The starting design is a 68-residue helical minibinder that rests its second and third helices against a helix-turn-helix domain-containing protein from Bacillaceae. Nothing here was measured: both the structures and the outcomes are computed predictions.

Target sequence: MNSIGEKVRDLRSERRMTLKQVSEKTGLSISFISQVETNKCSVTLESLMKISEALNVKPSYFFPKEANTSYKKSVVISKQPNVEENESAIDFAYKDLSGKFSDQRFTPTLITLEPRKEGVTPMSHSGQEFIYILEGTLTIIMNDDLIDLKPGESIHMESTIPHNWMNLTDSIIKFLYVSAN

Starting binder sequence: SFYLLIQRDPDLRRMFENYFREQLREHRERERRRGRLSARARERAEEQLAVQAFFYFRLLYRRFVRSQ

The two are predicted to dock like this:
């Protein structure tokens, strides 16, 4: 199986592009691209997206196990509202409700959060998110503020604002979490 | 499962490890600015961070492979 670096080098050669040309199209340094191609450093998903655009391939090219699944689906119906996938973690379970479509634009997730009285830290990530509470009271830490959301309440936010979820109650919380770029 | 995918793909595993390492670095810098946590509280916060980082990395990966 070819590494990501080998795939990048092979594609660049097939396109008859220099490292300089890829650097100009991506904004990544020549040195960085060379190190990625020779497996001397890891690439982030964001940088690999820029490289895939410069080399005119779909991002799924780099992960061939993913390339075939998106072609087969245009509708997915879920009739089981509870958590079914074993993505177990301490006090946190989720079910991916997306259709896993080609060019998927958002990811809806059903989240079940067990009580946890302390021990979260704010995190940031790209994109936007929307949360709608189905059951229980969710506490969101956002910058220095605590915000409580009850069933039927929602928040829509830029995900780059440092934030995290807390269950400061004695009961489970269920909420819909939707993330997008 | 996504956990199995990461375990069997060395490139993807390295990408997640680097993602998590950066999240942990940012957490520890913020912790220093806000004051000290007890050793137990720090351990619990880092456990949750790992869970949350894995969840977010999975979302980033899925956006990536499903992009045009």
């Amino acid at each position: 199986m070819n590494s990501i670096g080998e795939k990048v080098r092979d594609l660049r050669s097939e396109r008859r592009m220099t490292l300089k040309q890829v650097s100009e199209k991506t904004g990544l340094s020549i040195s960085f691209i060379s190190q990625v191609e020779t497996n001397k450093c890891s690439v982030t998903l964001e940088s690999l997206m820029k490289i895939s655009e410069a080399l005119n391939v779909k991002p799924s090219y780099f992960f061939p196990k993913e390339a075939n699944t998106s072609y087969k689906k245009s509708v997915v119906i879920s009739k089981q509202p509870n958590v079914e996938e074993n993505e177990s973690a301490i006090d946190f379970a989720y079910k991916d409700l997306s259709g896993k479509f080609s060019d998927q634009r958002f990811t809806p997730t059903l989240i079940t959060l067990e009580p946890r009285k302390e021990g979260v830290t704010p995190m940031s990530h790209s994109g936007q998110e929307f949360i709608y509470i189905l059951e229980g009271t969710l506490t969101i830490i956002m910058n220095d503020d605590l915000i409580d959301l009850k069933p039927g309440e929602s928040i829509h936010m830029e995900s780059t604002i440092p934030h995290n979820w807390m269950n400061l109650t004695d009961s489970i919380i269920k909420f819909l979490y939707v993330s997008a770029n | 499962s996504f956990y199995l995918l990461i375990q069997r793909d060395p490139d993807l595993r390295r990408m997640f490890e680097n993602y998590f390492r950066e999240q942990l670095r940012e957490h520890r810098e913020r912790e220093r600015r806000r004051g000290r946590l007890s050793a137990r509280a720090r351990e619990r916060a880092e456990e949750q961070l790992a869970v949350q980082a894995f969840f977010y990395f999975r979302l980033l990966y899925r956006r990536f492979v499903r992009s045009q």

Binder helix 2 runs from target I4 and S42 across to target T121, P122 and M123. Helix 3 comes back alongside it, setting binder F55 among target F92, Y94, W165 and Y177, and binder F64 against target L45, L48, M49, P59 and F63. Each round makes substitutions in the baseline, meaning the best binder so far.

## Round 1: D11M, R34H, F57Y

With D11M, R34H and F57Y together, predicted binding goes sharply down. In the baseline, binder D11 hydrogen-bonds to the backbone of target I4, binder R34 grazes target D144, and binder F57 lies against target L45. The variant cannot be placed reliably on the target. Methionine cannot reproduce aspartate's hydrogen bond, and tyrosine brings a hydroxyl to a nonpolar contact, but no single substitution can be blamed. None is kept.

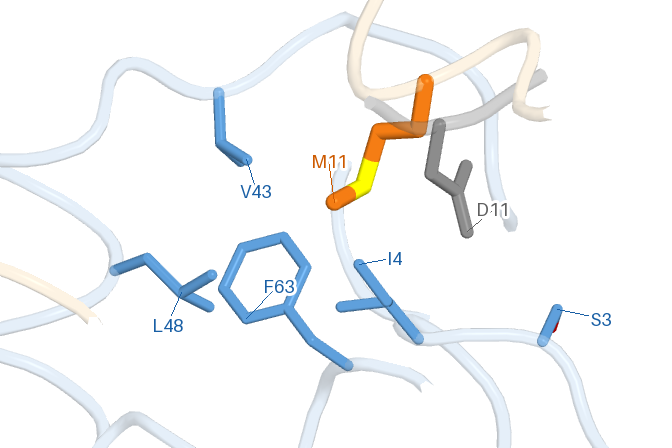
D11M near target S3, I4 and V43, with the old side chain gray, the new one orange and target residues blue. Only one of the repeated predictions is pictured each time, with dashes for its possible hydrogen bonds; the text counts only contacts that most of the models share.

## Round 2: V51Y

Upon V51Y, the complex is predicted to form far less readily. The valine, on helix 3, sits against target A89 and F92, while the tyrosine variant has no dependable docked structure. There is probably too little room for a large ring, and the valine stays.

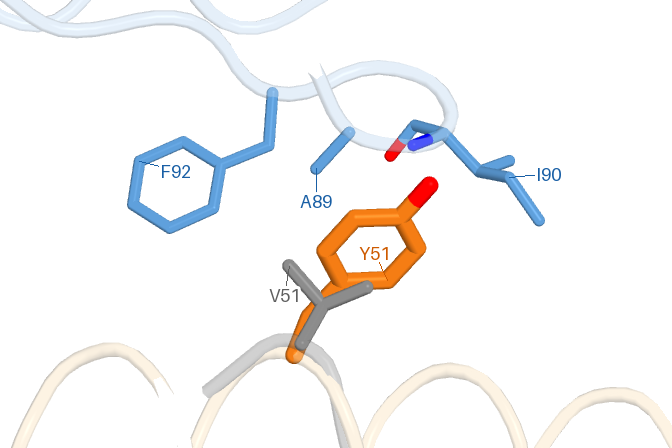
V51Y overlaid on the baseline pose, beside target A89, I90 and F92.

## Round 3: D11S, R14D, Q52R

Once D11S, R14D and Q52R are made, the modelled interaction is roughly preserved. On helix 2, S11 still touches target I4 but loses the backbone hydrogen bond, and position 14 trades its bond to the target C41 backbone for one to S42. On helix 3, R52 keeps glutamine's contacts with target M123 and W165 and adds a hydrogen bond to N164. Elsewhere, binder R58 loses its salt bridge to target E85. Gains and losses may cancel, and the baseline stands.

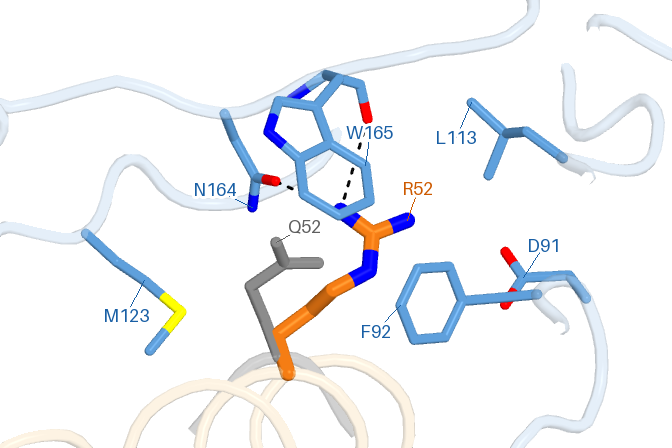
Q52R among target M123, N164 and W165.

## Round 4: Q48D

As a variant of the baseline, Q48D is a weaker predicted binder. This helix 3 glutamine lies against target R116 and V120 and hydrogen-bonds to N164. The shorter aspartate makes only a salt bridge to R116, and binder H27 loses its hydrogen bond to target T121. The charge pair and a few new contacts elsewhere apparently do not repay the losses, so Q48 stays.

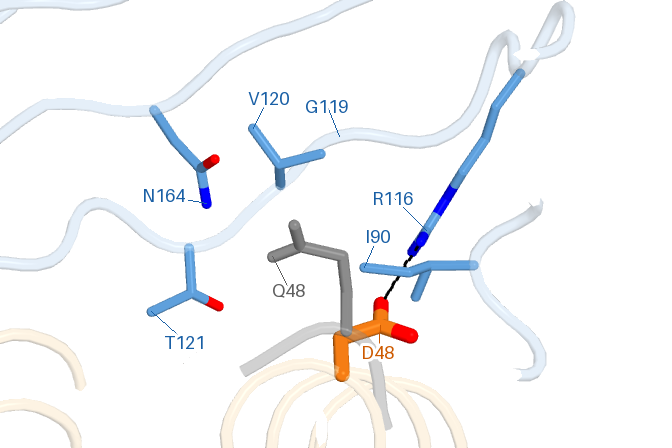
Q48D with target R116, V120 and N164.

## Round 5: N18D

For N18D, the direction of predicted binding is downward. Both side chains hydrogen-bond from helix 2 to target S42, so the local contact does not explain it. Farther off, binder R58 and Y61 lose their polar links to target E85 and E66, respectively. The substitution is dropped.

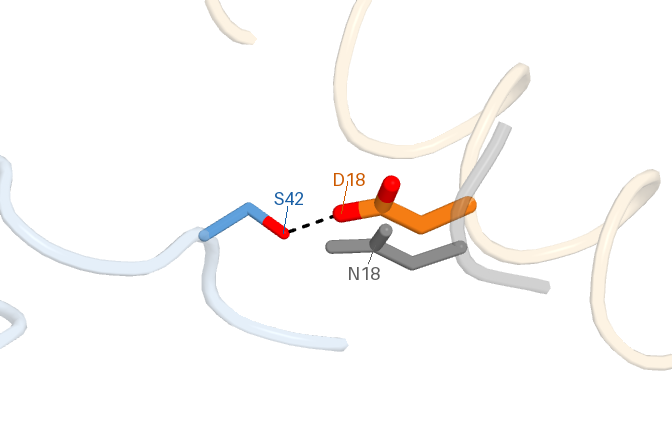
N18D beside target S42.

## Round 6: R30Y

Upon R30Y, the complex is expected to form more readily. The helix 2 arginine touches only target P122, whereas tyrosine covers both T121 and P122. Aromatic faces pair well with proline rings, which plausibly explains the gain. Binder Q52 also takes over from Q48 in hydrogen-bonding to target N164. R30Y joins the baseline.

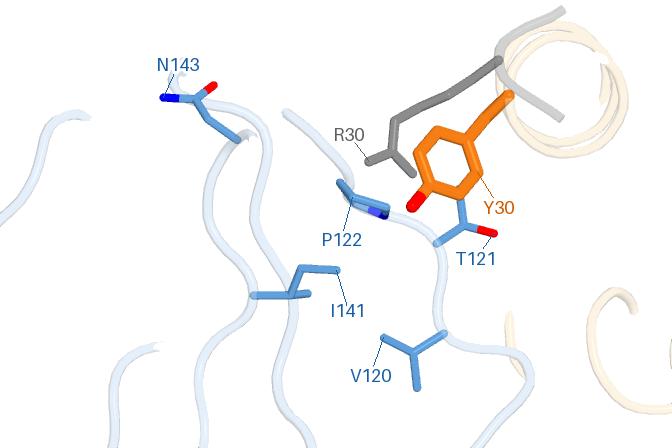
R30Y next to target T121 and P122.

## Round 7: Q52W

Once Q52W is made, the predicted interaction is severely undermined. Baseline Q52 now hydrogen-bonds to target R116 and N164 while leaning on M123. With tryptophan, no credible bound arrangement emerges. Since arginine is accommodated in round 3, the likely trouble is rigid bulk where a flexible polar chain fits. Q52 stays.

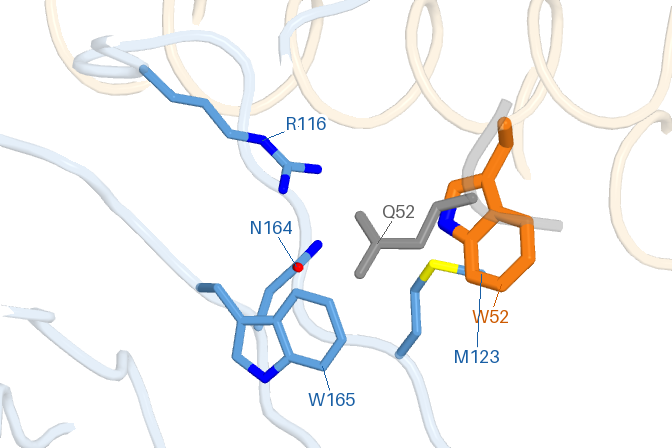
Q52W overlaid on the baseline pose, among target R116, M123, N164 and W165.

## Round 8: V65Y

The V65Y variant is computed to bind more weakly than the baseline. Near the end of helix 3, valine contacts target F63 and E66, but tyrosine meets P59, S60 and K65 instead. Binder Y61 loses its hydrogen bond to target E66, as does binder R14 to target C41. The larger ring seems to shift the surrounding fit, and it is not kept.

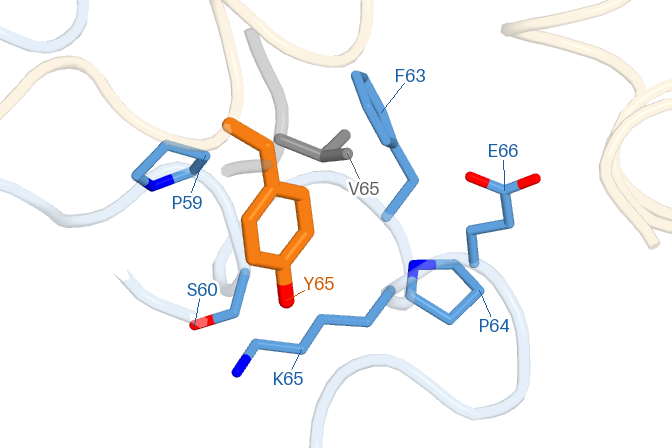
V65Y with target P59, S60, F63, K65 and E66.

## Round 9: E31Q

With E31Q, predicted binding moves up. The helix 2 glutamate only brushes target T121. Glutamine rests on target G119 and hydrogen-bonds to T121 and the V120 backbone. An amide can donate hydrogen bonds where a carboxylate cannot, which probably suits this loop's backbone carbonyls. Binder Q48 also gains a hydrogen bond to target D91. E31Q is carried forward with R30Y.

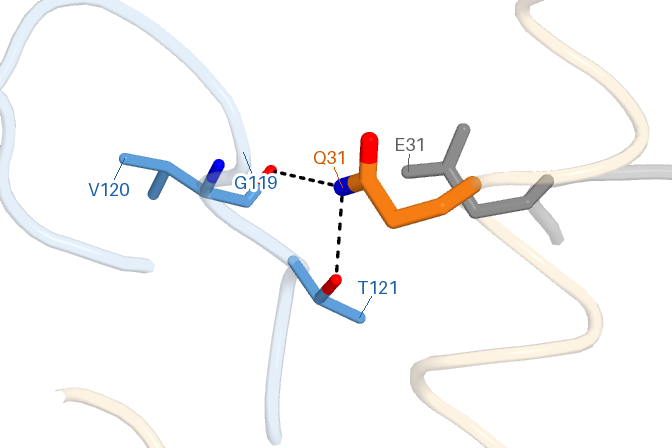
E31Q alongside target G119, V120 and T121.

## Round 10: N18D

Upon N18D in the updated baseline, the modelled complex forms about as readily. The hydrogen bond to target S42 again survives, and only the contact between binder M15 and target T44 disappears. The penalty in round 5 may therefore depend on the background. Aspartate helps in neither case, and N18 stays.

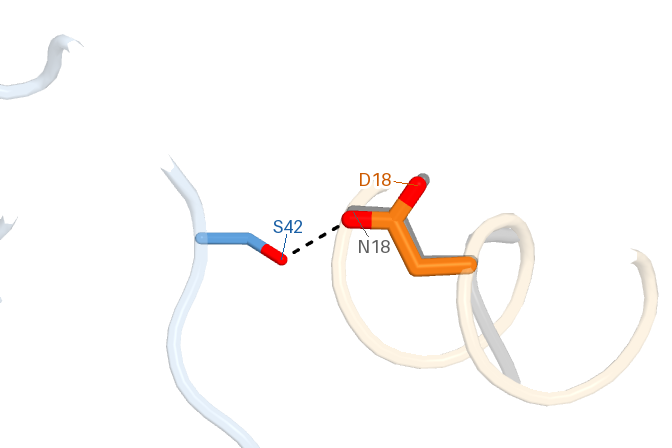
N18D with target S42.

## Round 11: V51A

Once V51A is made, the predicted interaction holds at about the baseline level. Valine leans on target F92, while alanine scarcely reaches A89 or F92, and binder F55 picks up target W165. Taken with round 2, this suggests that position 51 contributes little but needs to stay small. The baseline is unchanged.

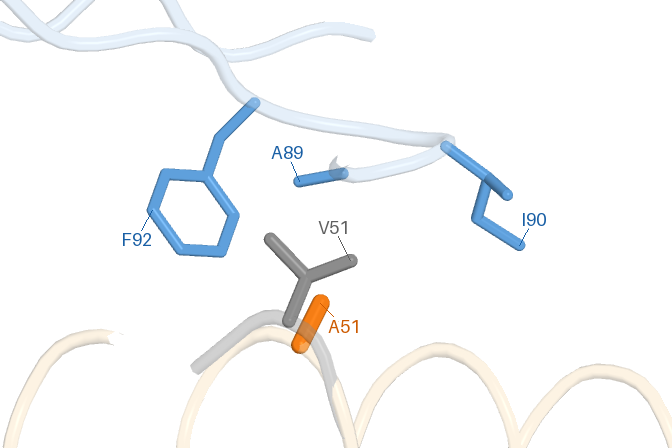
V51A near target A89, I90 and F92.

## Round 12: Q52F

As a variant of the baseline, Q52F is a far weaker predicted binder, with no trustworthy placement on the target. Phenylalanine cannot replace glutamine's hydrogen bonds to target R116 and N164. As with tryptophan, a stiff ring seems a poor match despite the nonpolar target M123 nearby. It is discarded.

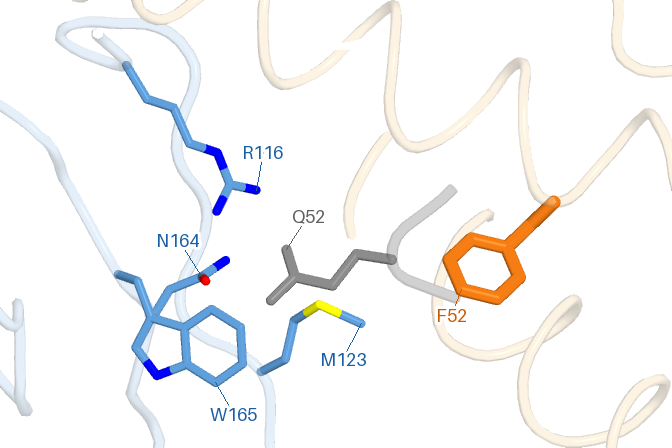
Q52F overlaid on the baseline pose, among target R116, M123, N164 and W165.

## Round 13: Q23H, V51A, R63Q

For Q23H, V51A and R63Q combined, predicted binding falls steeply. In the baseline, binder Q23 touches target M123 and binder V51 touches target F92, while R63 on helix 3 hydrogen-bonds to target S126, S179 and N181. The variant yields no reliable complex and is dropped. V51A alone is neutral, so suspicion falls on the other two. Glutamine may be too short to sustain arginine's network, but Q23H cannot be excluded.

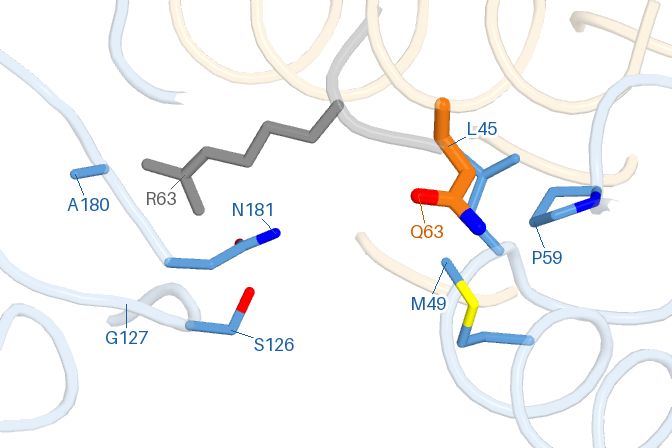
R63Q overlaid on the baseline pose, near target S126, G127, A180 and N181.

## Round 14: V51A, F54L, R62K

Upon V51A, F54L and R62K, all on helix 3, the complex is predicted to form more readily. A51 again eases away from target F92, and position 54 has no lasting target contact before or after. R62 has no steady partner in this baseline, whereas K62 forms a salt bridge with target D96 and a hydrogen bond to S98. Lysine suits that acidic, polar spot, but its share of the gain is not isolated. All three substitutions are kept.

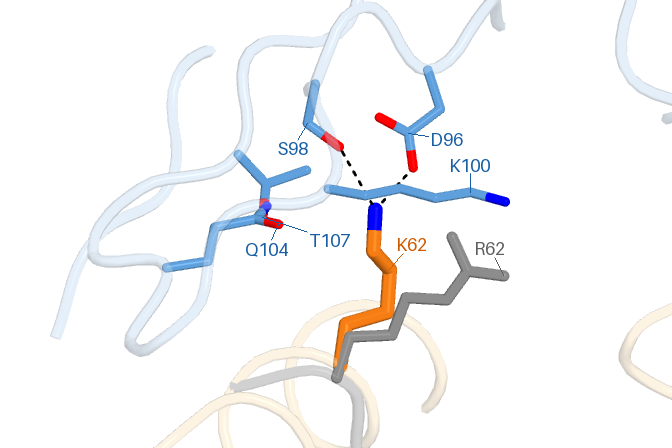
R62K near target D96, S98 and K100.

## Round 15: Y56L

Once Y56L is made, the modelled interaction is badly undermined. The helix 3 tyrosine lies against target M123 and H125, and with leucine the binder's placement becomes uncertain. Methionine and histidine both interact well with aromatic rings, so hydrophobicity alone is probably insufficient. Y56 stays.

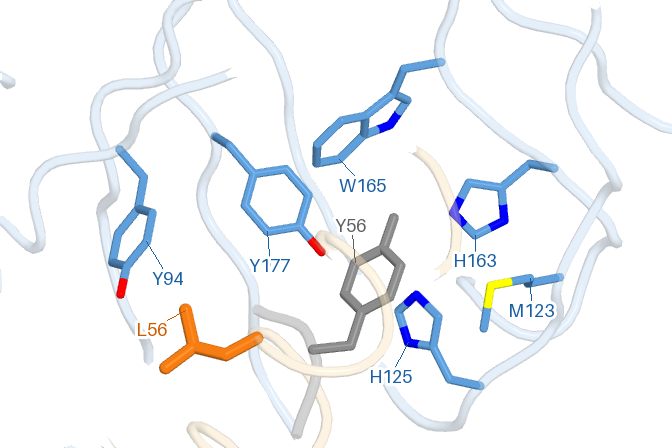
Y56L beside target M123, H125 and W165.

## Round 16: Y56I

The Y56I variant is expected to bind far more weakly than the baseline. It gives no convincing bound structure and is not kept. Like leucine, isoleucine lacks the reach and flat face that tyrosine offers target M123 and H125, though neither variant separates the ring's role from the hydroxyl's.

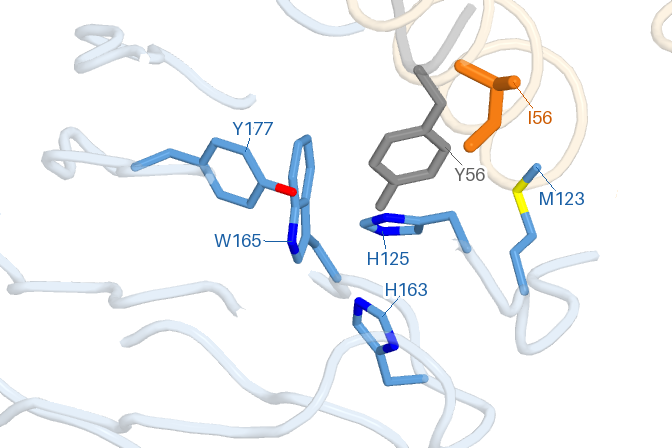
Y56I overlaid on the baseline pose, beside target M123, H125 and W165.

## The resulting design

The best design comes from round 14 and carries R30Y, E31Q, V51A, F54L and R62K. It is predicted to bind far better than the start, with a confidently modelled interface.

Final binder sequence: SFYLLIQRDPDLRRMFENYFREQLREHREYQRRRGRLSARARERAEEQLAAQALFYFRLLYKRFVRSQ

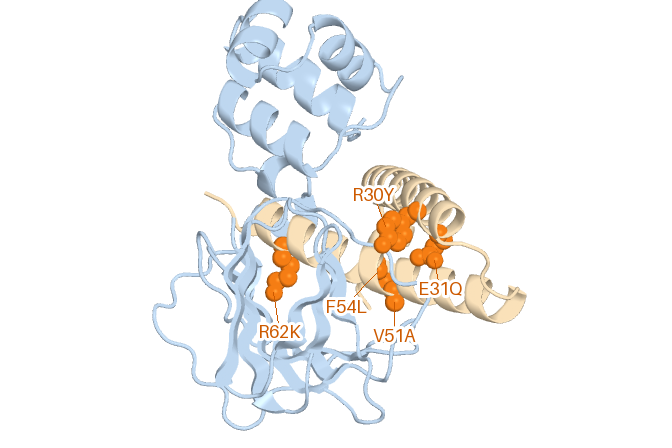
The final complex, with the target pale blue, the binder pale orange and side chains that differ from the start as orange spheres.

The predictions favor a binder that meets the target's G119 to P122 loop with an aromatic ring at position 30 and a neutral amide at 31. Next to that, they favor a flexible polar residue at 52 for target R116 and N164, and tyrosine at 56 for target M123 and H125. Binder F55 and F64 fill broad hydrophobic patches, although neither is varied here. Lysine at 62 suits target D96, and arginine at 63 suits target S126, S179 and N181, but both are tested only in combinations.

The predictions argue against bulky rings at binder positions 51, 52 and 65, branched aliphatic side chains at 56, and aspartate at 48. Aspartate at 18 is neutral at best.